The target is a Type II toxin-antitoxin system RelE/ParE family toxin from Alphaproteobacteria.

Target sequence: MKARARPKVIVAKFWKAAGSESEPVREWLLDQAAGDRKDIGGDIHRVETEWPNVGLPLVRALGGGLFEVRSNLVDRTARVIFAVDDGSLVLLHAFIKKAQATPKHDLDLARGRWDKWQKAKK

Starting binder: EESEEEIEEKISNHLALLLLFPPEEAKEIFPEFVEELLSLASGKERKAIRRIAKREFKKYEKEFEKQ

This is the structural model for those sequences.
Amino acid sequence: MKARARPKVIVAKFWKAAGSESEPVREWLLDQAAGDRKDIGGDIHRVETEWPNVGLPLVRALGGGLFEVRSNLVDRTARVIFAVDDGSLVLLHAFIKKAQATPKHDLDLARGRWDKWQKAKK
Amino acid sequence: EESEEEIEEKISNHLALLLLFPPEEAKEIFPEFVEELLSLASGKERKAIRRIAKREFKKYEKEFEKQ
């Protein structure tokens, strides 16, 4: 009986920059209307529960270890970009999407935050 | 085997997400999360999980009341 290499309970974690108290995705979500943030939070929770056995339409892979949660709100879509590190869904960036493809600006921002996260773990 | 700090971090992160939900829904979701942790835990970890979950949920309730 050994618990050395155990299955992981996956938990969302709000990214923050080193030396900062700011958690950009959390702040973005709290700025949304209560119904919208509940819907997005519920989708994130569903990803926690189903990971890694989750994909379209809820989750889309973006390459480079990045994924997005796709939340259909009443009159718009929200996207939360995340990466997975050891049992954490690290929530990197959130935005409202107008086009089908993830905008390069939003992808680059999330990639930069993921790179900083990985370097800080050294 | 997870340290008490790692257990606390998981529980506190989960509760931070639950602040996005109405409290009646959070009260249904949180116990299911705790049971999932317990189902995968070693005997030493189970006692810590129960203690930390009770403590952190009280903090969550106080934080929610401030909203």
């Amino acid at each position: 009986m050994k618990a050395r290499a155990r299955p992981k309970v996956i938990v969302a974690k709000f990214w923050k920059a080193a030396g900062s108290e700011s958690e950009p995705v959390r702040e973005w979500l709290l700025d949304q209307a209560a119904g919208d943030r509940k819907d997005i939070g519920g989708d994130i929770h569903r990803v926690e529960t189903e990971w890694p056995n989750v994909g379209l339409p809820l989750v889309r892979a973006l390459g480079g270890g990045l994924f997005e949660v796709r939340s259909n709100l009443v009159d718009r879509t929200a996207r939360v970009i995340f990466a997975v590190d050891d049992g954490s869904l690290v929530l990197l960036h959130a935005f409202i999407k107008k086009a089908q493809a993830t905008p390069k600006h939003d992808l680059d921002l999330a990639r930069g935050r993921w790179d900083k996260w990985q370097k800080a773990k050294k | 085997e997870e340290s008490e700090e790692e257990i606390e971090e998981k529980i506190s992160n989960h509760l931070a997400l639950l602040l996005l939900f109405p409290p009646e829904e959070a009260k249904e979701i949180f116990p299911e999360f705790v049971e999932e942790l317990l189902s995968l835990a070693s005997g030493k970890e189970r006692k810590a999980i129960r203690r930390i979950a009770k403590r952190e949920f009280k903090k969550y309730e106080k934080e929610f009341e401030k909203q």

Every structure and outcome here is a computed prediction of the interface, untested by experiment.

## Trial 1

Changing the binder's E to Q at position 25, L to Y at 40 and E to D at 45 is predicted to impair binding severely. In the parent sequence, E25 and E45 form salt bridges with target K38 and R6, while L40 lies against target P7. Lost charge, extra bulk or shorter reach could each matter, but the variant cannot be placed reliably.

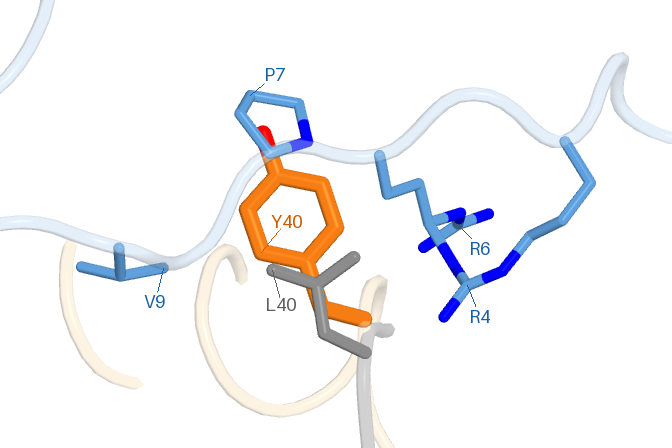
L to Y at position 40 near target R6, P7 and V9, with the old side chain gray, the new one orange and the target blue. Throughout, dashed lines are the polar contacts of just the one model drawn; the text counts only contacts that most of the models share.

## Trial 2

L to D at position 17, L to I at 40 and E to Q at 45 are computed to be highly unfavorable. No dependable complex emerges. Binder L17 normally rests against target I44 and H45, where burying a charge is probably costly. Neutralizing E45 also rules out its salt bridge.

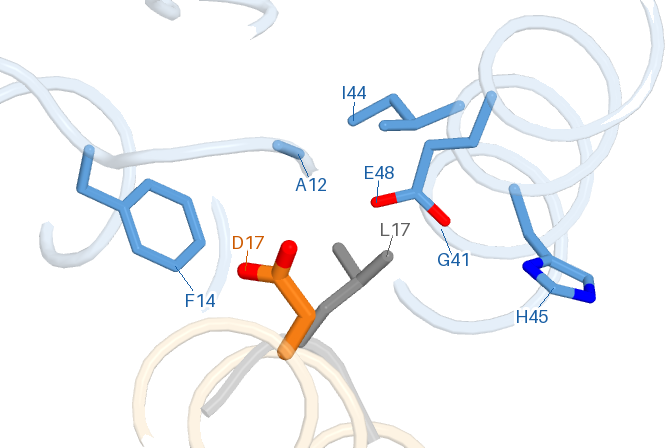
L to D at position 17, overlaid on the earlier pose near target I44 and H45.

## Trial 3

E to D at position 9, F to R at 21 and P to N at 22 are predicted to be very harmful. Binder F21 covers target G41 and G42, whose lack of side chains leaves room for a ring. Arginine may suit that surface poorly. E9's salt bridge to target K13 and P22's contact with target K38 are also at stake, and the new pose is uncertain.

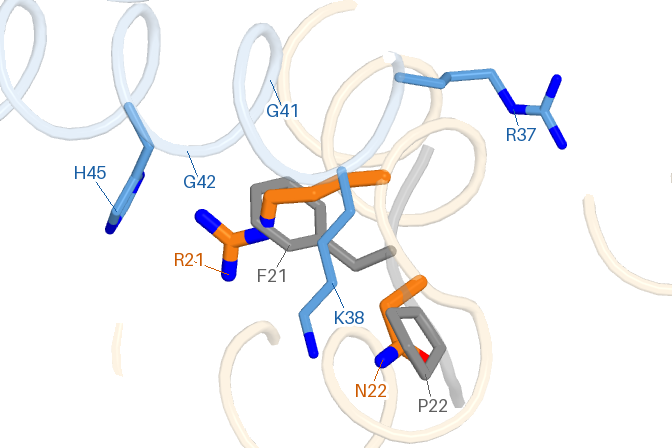
F to R at position 21 and P to N at 22, near target K38, G41 and G42.

## Trial 4

E to D at position 1 and E to M at 2 are predicted to impair binding. Neither new residue holds a contact. Elsewhere, binder L40 loses its hold on target R6 and P7, while binder E36 gains a salt bridge to R6 and K10 a hydrogen bond to the target V9 backbone. This trade does not clearly explain the decline.

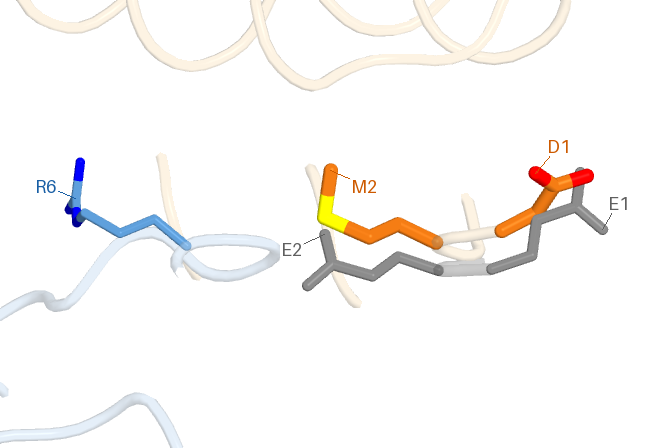
E to D at position 1 and E to M at 2, near target R6.

## Trial 5

With E to D at position 1, K to I at 10 and L to Q at 17, the computed result is strongly unfavorable. The binder has no trustworthy placement. K10 had touched target V11, but the likelier problem is another polar replacement for L17 against target I44.

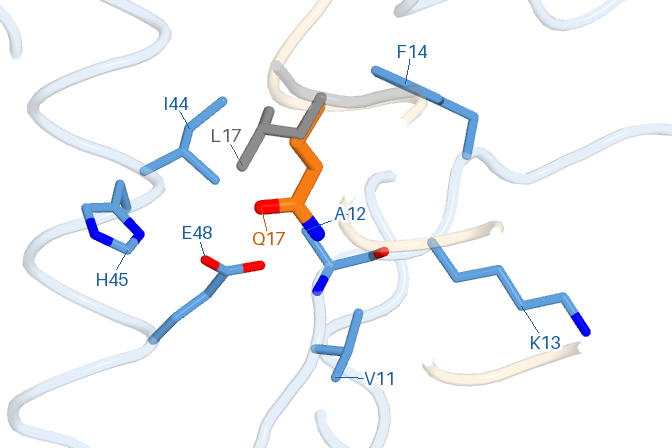
L to Q at position 17, overlaid on the earlier pose near target I44 and H45.

## Trial 6

L to F at position 37, A to M at 41 and S to N at 42 are predicted to impair binding greatly. Binder L37 fits against target V9, while the other two only graze target R6. Three larger side chains may crowd this region, though the model is too uncertain to show it.

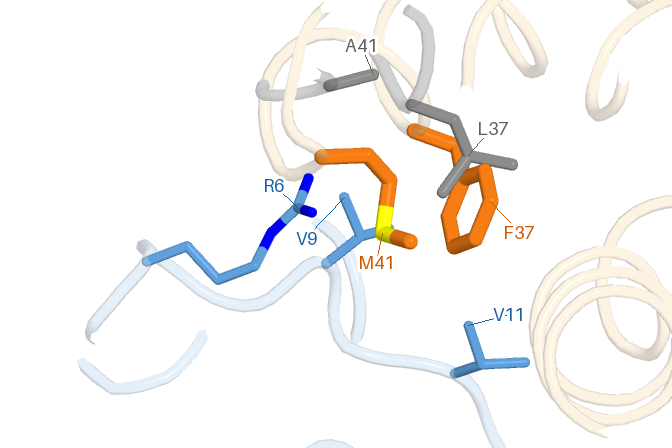
L to F at position 37 and A to M at 41, overlaid on the earlier pose near target R6, V9 and V11.

## Trial 7

K to L at position 10, H to K at 14 and S to T at 42 are predicted to improve binding. Binder L10 keeps the contact with target V11, now with a fully nonpolar side chain. Where H14 hardly reached the target, K14 forms a salt bridge with E48 and a hydrogen bond to H45. Both changes plausibly help, although T42 makes no lasting contact and binder L40 loses its backbone hydrogen bond to target R6. This becomes the parent sequence.

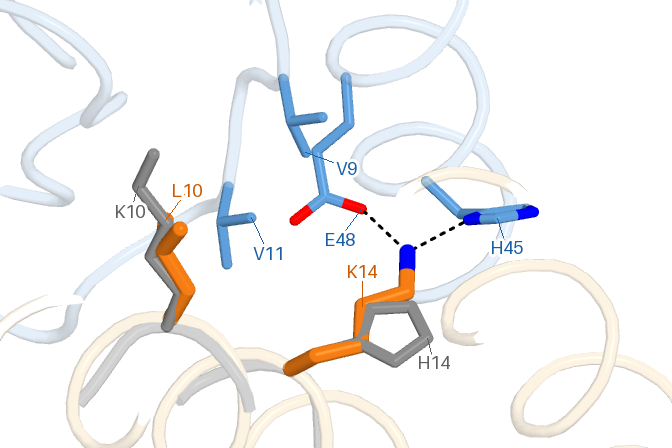
H to K at position 14 and K to L at 10, near target V11, H45 and E48.

## Trial 8

F to W at position 33 and E to D at 36 are computed to be very unfavorable. Binder F33 spans target V9 and V11, and E36 borders V9. Tryptophan may be too large, and aspartate offers valine little nonpolar surface, but no credible pose is available to check.

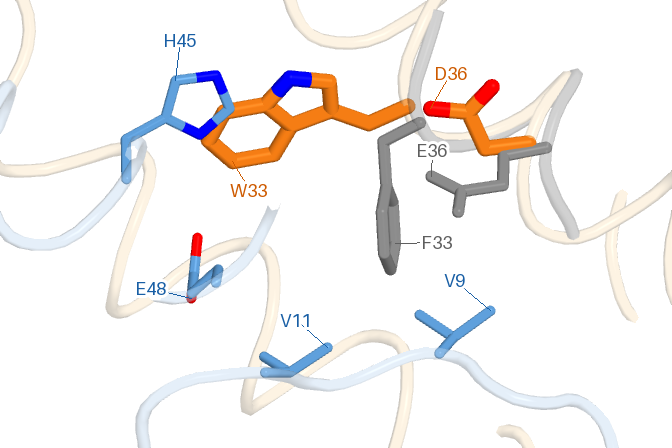
F to W at position 33 and E to D at 36, overlaid on the earlier pose near target V9 and V11.

## Trial 9

E to M at position 2 and I to M at 29 are predicted to be helpful, and both are carried forward. Binder M29 settles against target H45, which I29 only brushed, perhaps because methionine reaches farther. Binder K14 and L17 give up their contacts with that histidine, and position 2 loses its contact with target P7. Since M2 also appeared in the unfavorable trial 4, M29 is the likelier contributor.

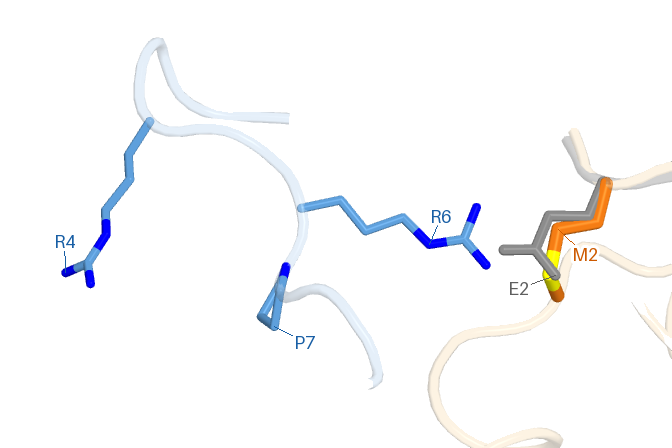
E to M at position 2, near target R4, R6 and P7.

## Trial 10

K to L at position 14 and F to V at 21 are predicted to do great harm. The complex no longer resolves clearly. Leucine cannot form a salt bridge with target E48, and valine probably covers target G41 and G42 less fully than a ring.

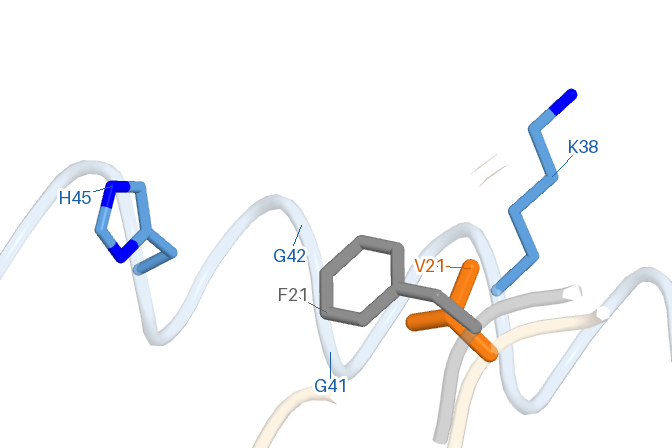
F to V at position 21, near target G41 and G42.

## Trial 11

L to Y at position 10, A to V at 16 and E to M at 36 are computed to be unfavorable. Yet binder Y10 extends from target V11 to V9 and G87, V16 still meets target F14, and M36 sits more fully against V9. Binder K14 also regains its hydrogen bond to target H45. However, binder L20 leaves target G41, so the added bulk may shift the first helix. More contact need not mean a better fit.

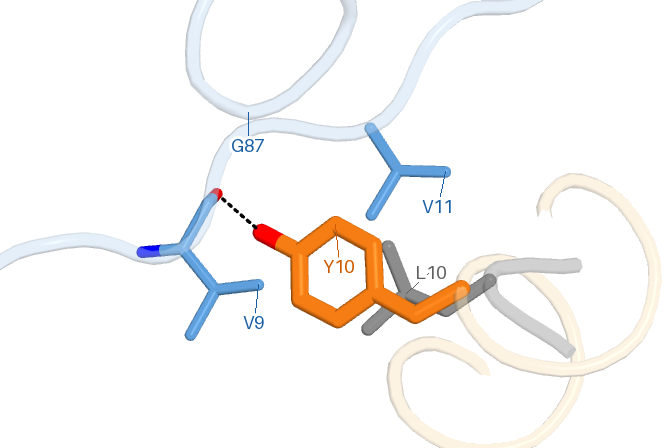
L to Y at position 10, near target V9, V11 and G87.

## Trial 12

E to S at position 25, T to Q at 42 and E to D at 45 are predicted to impair binding sharply. The pose becomes unreliable. Of the three binder residues, only E25 consistently engages the target in the parent sequence, so losing its salt bridge to K38 is the natural suspect.

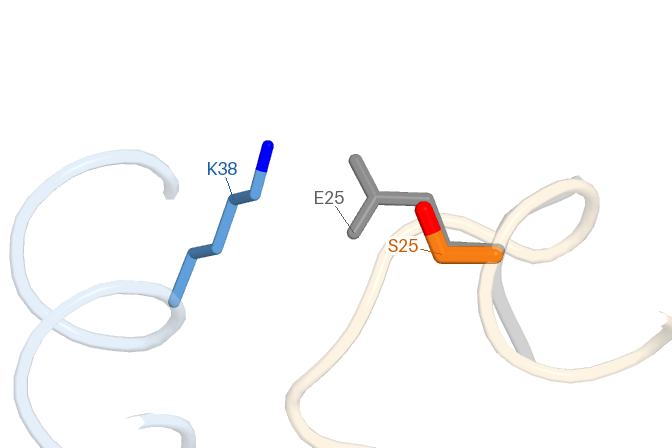
E to S at position 25, near target K38.

## Trial 13

E to D at position 1, E to Y at 36 and F to A at 64 are computed to be favorable, giving a new parent sequence. Binder Y36 lies against target V9, which glutamate scarcely touched, and binder L10 now reaches V9 too. D1 only skims target R6, and position 64 stays off the interface. Better coverage of the valine is a plausible cause, though no substitution is isolated.

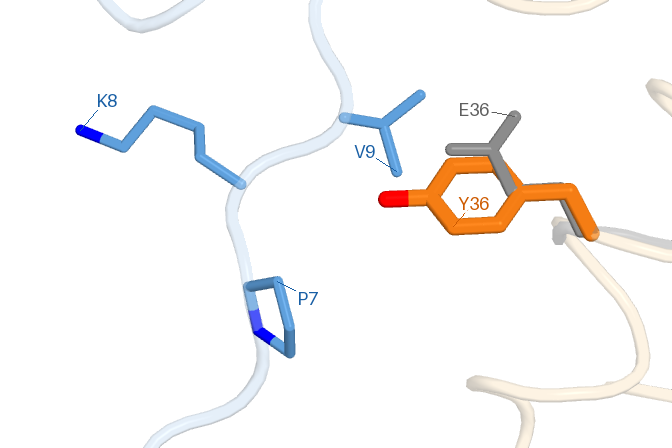
E to Y at position 36, near target P7, K8 and V9.

## Trial 14

E to R at position 9, F to D at 21 and Y to Q at 36 are predicted to be severely harmful. No convincing arrangement is found. Binder R9 would face a like charge in target K13, while the other substitutions strip aromatic rings from the target's glycine pair and V9.

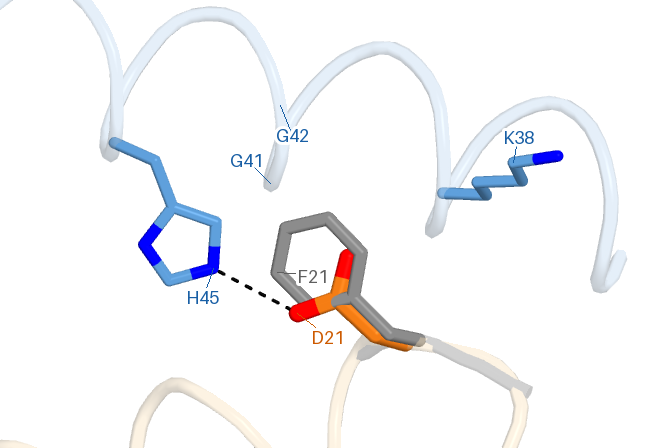
F to D at position 21, near target K38, G41 and G42.

## Trial 15

For M to F at position 2, M to L at 29 and Y to P at 36, the prediction is a large loss of binding. These binder positions contact target R6, H45 and V9 in the parent sequence. Proline may disrupt the second helix, and leucine may lack methionine's reach, but the variant's position is too doubtful to tell.

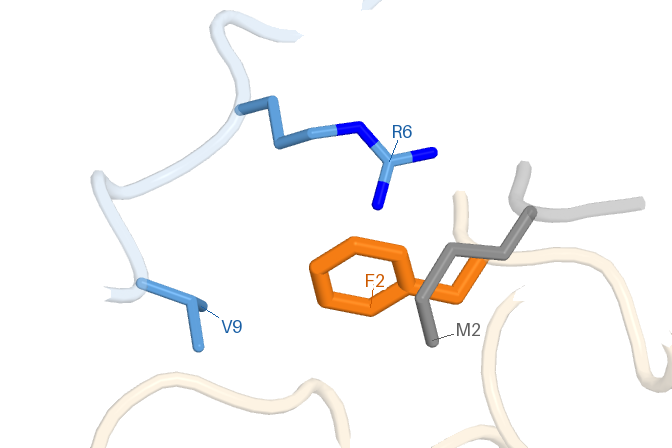
M to F at position 2, near target R6 and V9.

## Trial 16

A to S at position 16, L to A at 19 and E to A at 25 are computed to be strongly unfavorable. Binder S16 trades contact with target F14 for a backbone hydrogen bond to target R26, and A19 no longer grazes target L30 or R37. Binder A25 loses target K38, although binder F21 now touches it. The binder's L20 also leaves target G41, and its E63 loses a salt bridge to target R26. These losses apparently outweigh the gains.

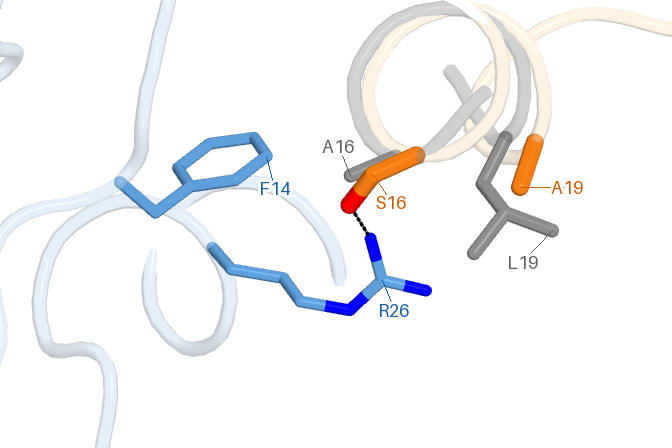
A to S at position 16 and L to A at 19, near target F14 and R26.

## What the target wants

The best design combines the substitutions from trials 7, 9 and 13. It has a confidently modelled interface and is predicted to bind far better than the starting binder.

Final binder: DMSEEEIEELISNKLALLLLFPPEEAKEMFPEFVEYLLSLATGKERKAIRRIAKREFKKYEKEAEKQ

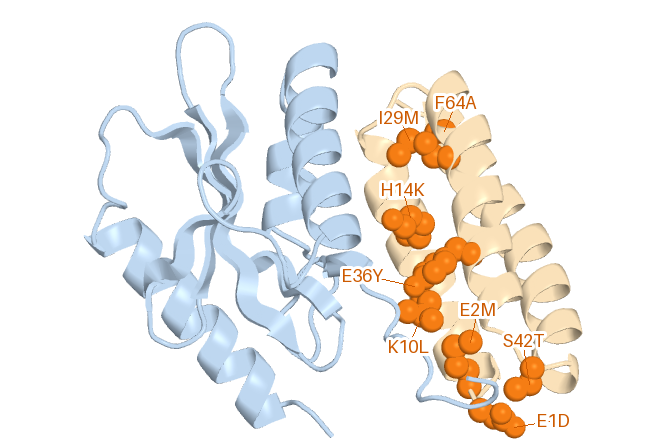
The final complex, with the target pale blue, the binder pale orange and side chains that differ from the start as orange spheres.

The predictions favor nonpolar coverage of two target surfaces. On the strand, binder L10, F33, Y36 and L37 surround V9, with L10 and F33 also covering V11, while binder A16 meets F14. On the helix, binder L17 and M29 meet I44 and H45, and L20 and F21 cover the region around G41 and G42.

Around these patches, the models favor complementary charges: binder E9, E25, E45 and E63 pair with target K13, K38, R6 and R26, and binder K14 pairs with target E48.

Because substitutions came in groups, individual preferences remain inferences. The predictions argue against polar residues at binder position 17, replacing F21 or E25, extra bulk at 33 or 37, and proline within the second helix.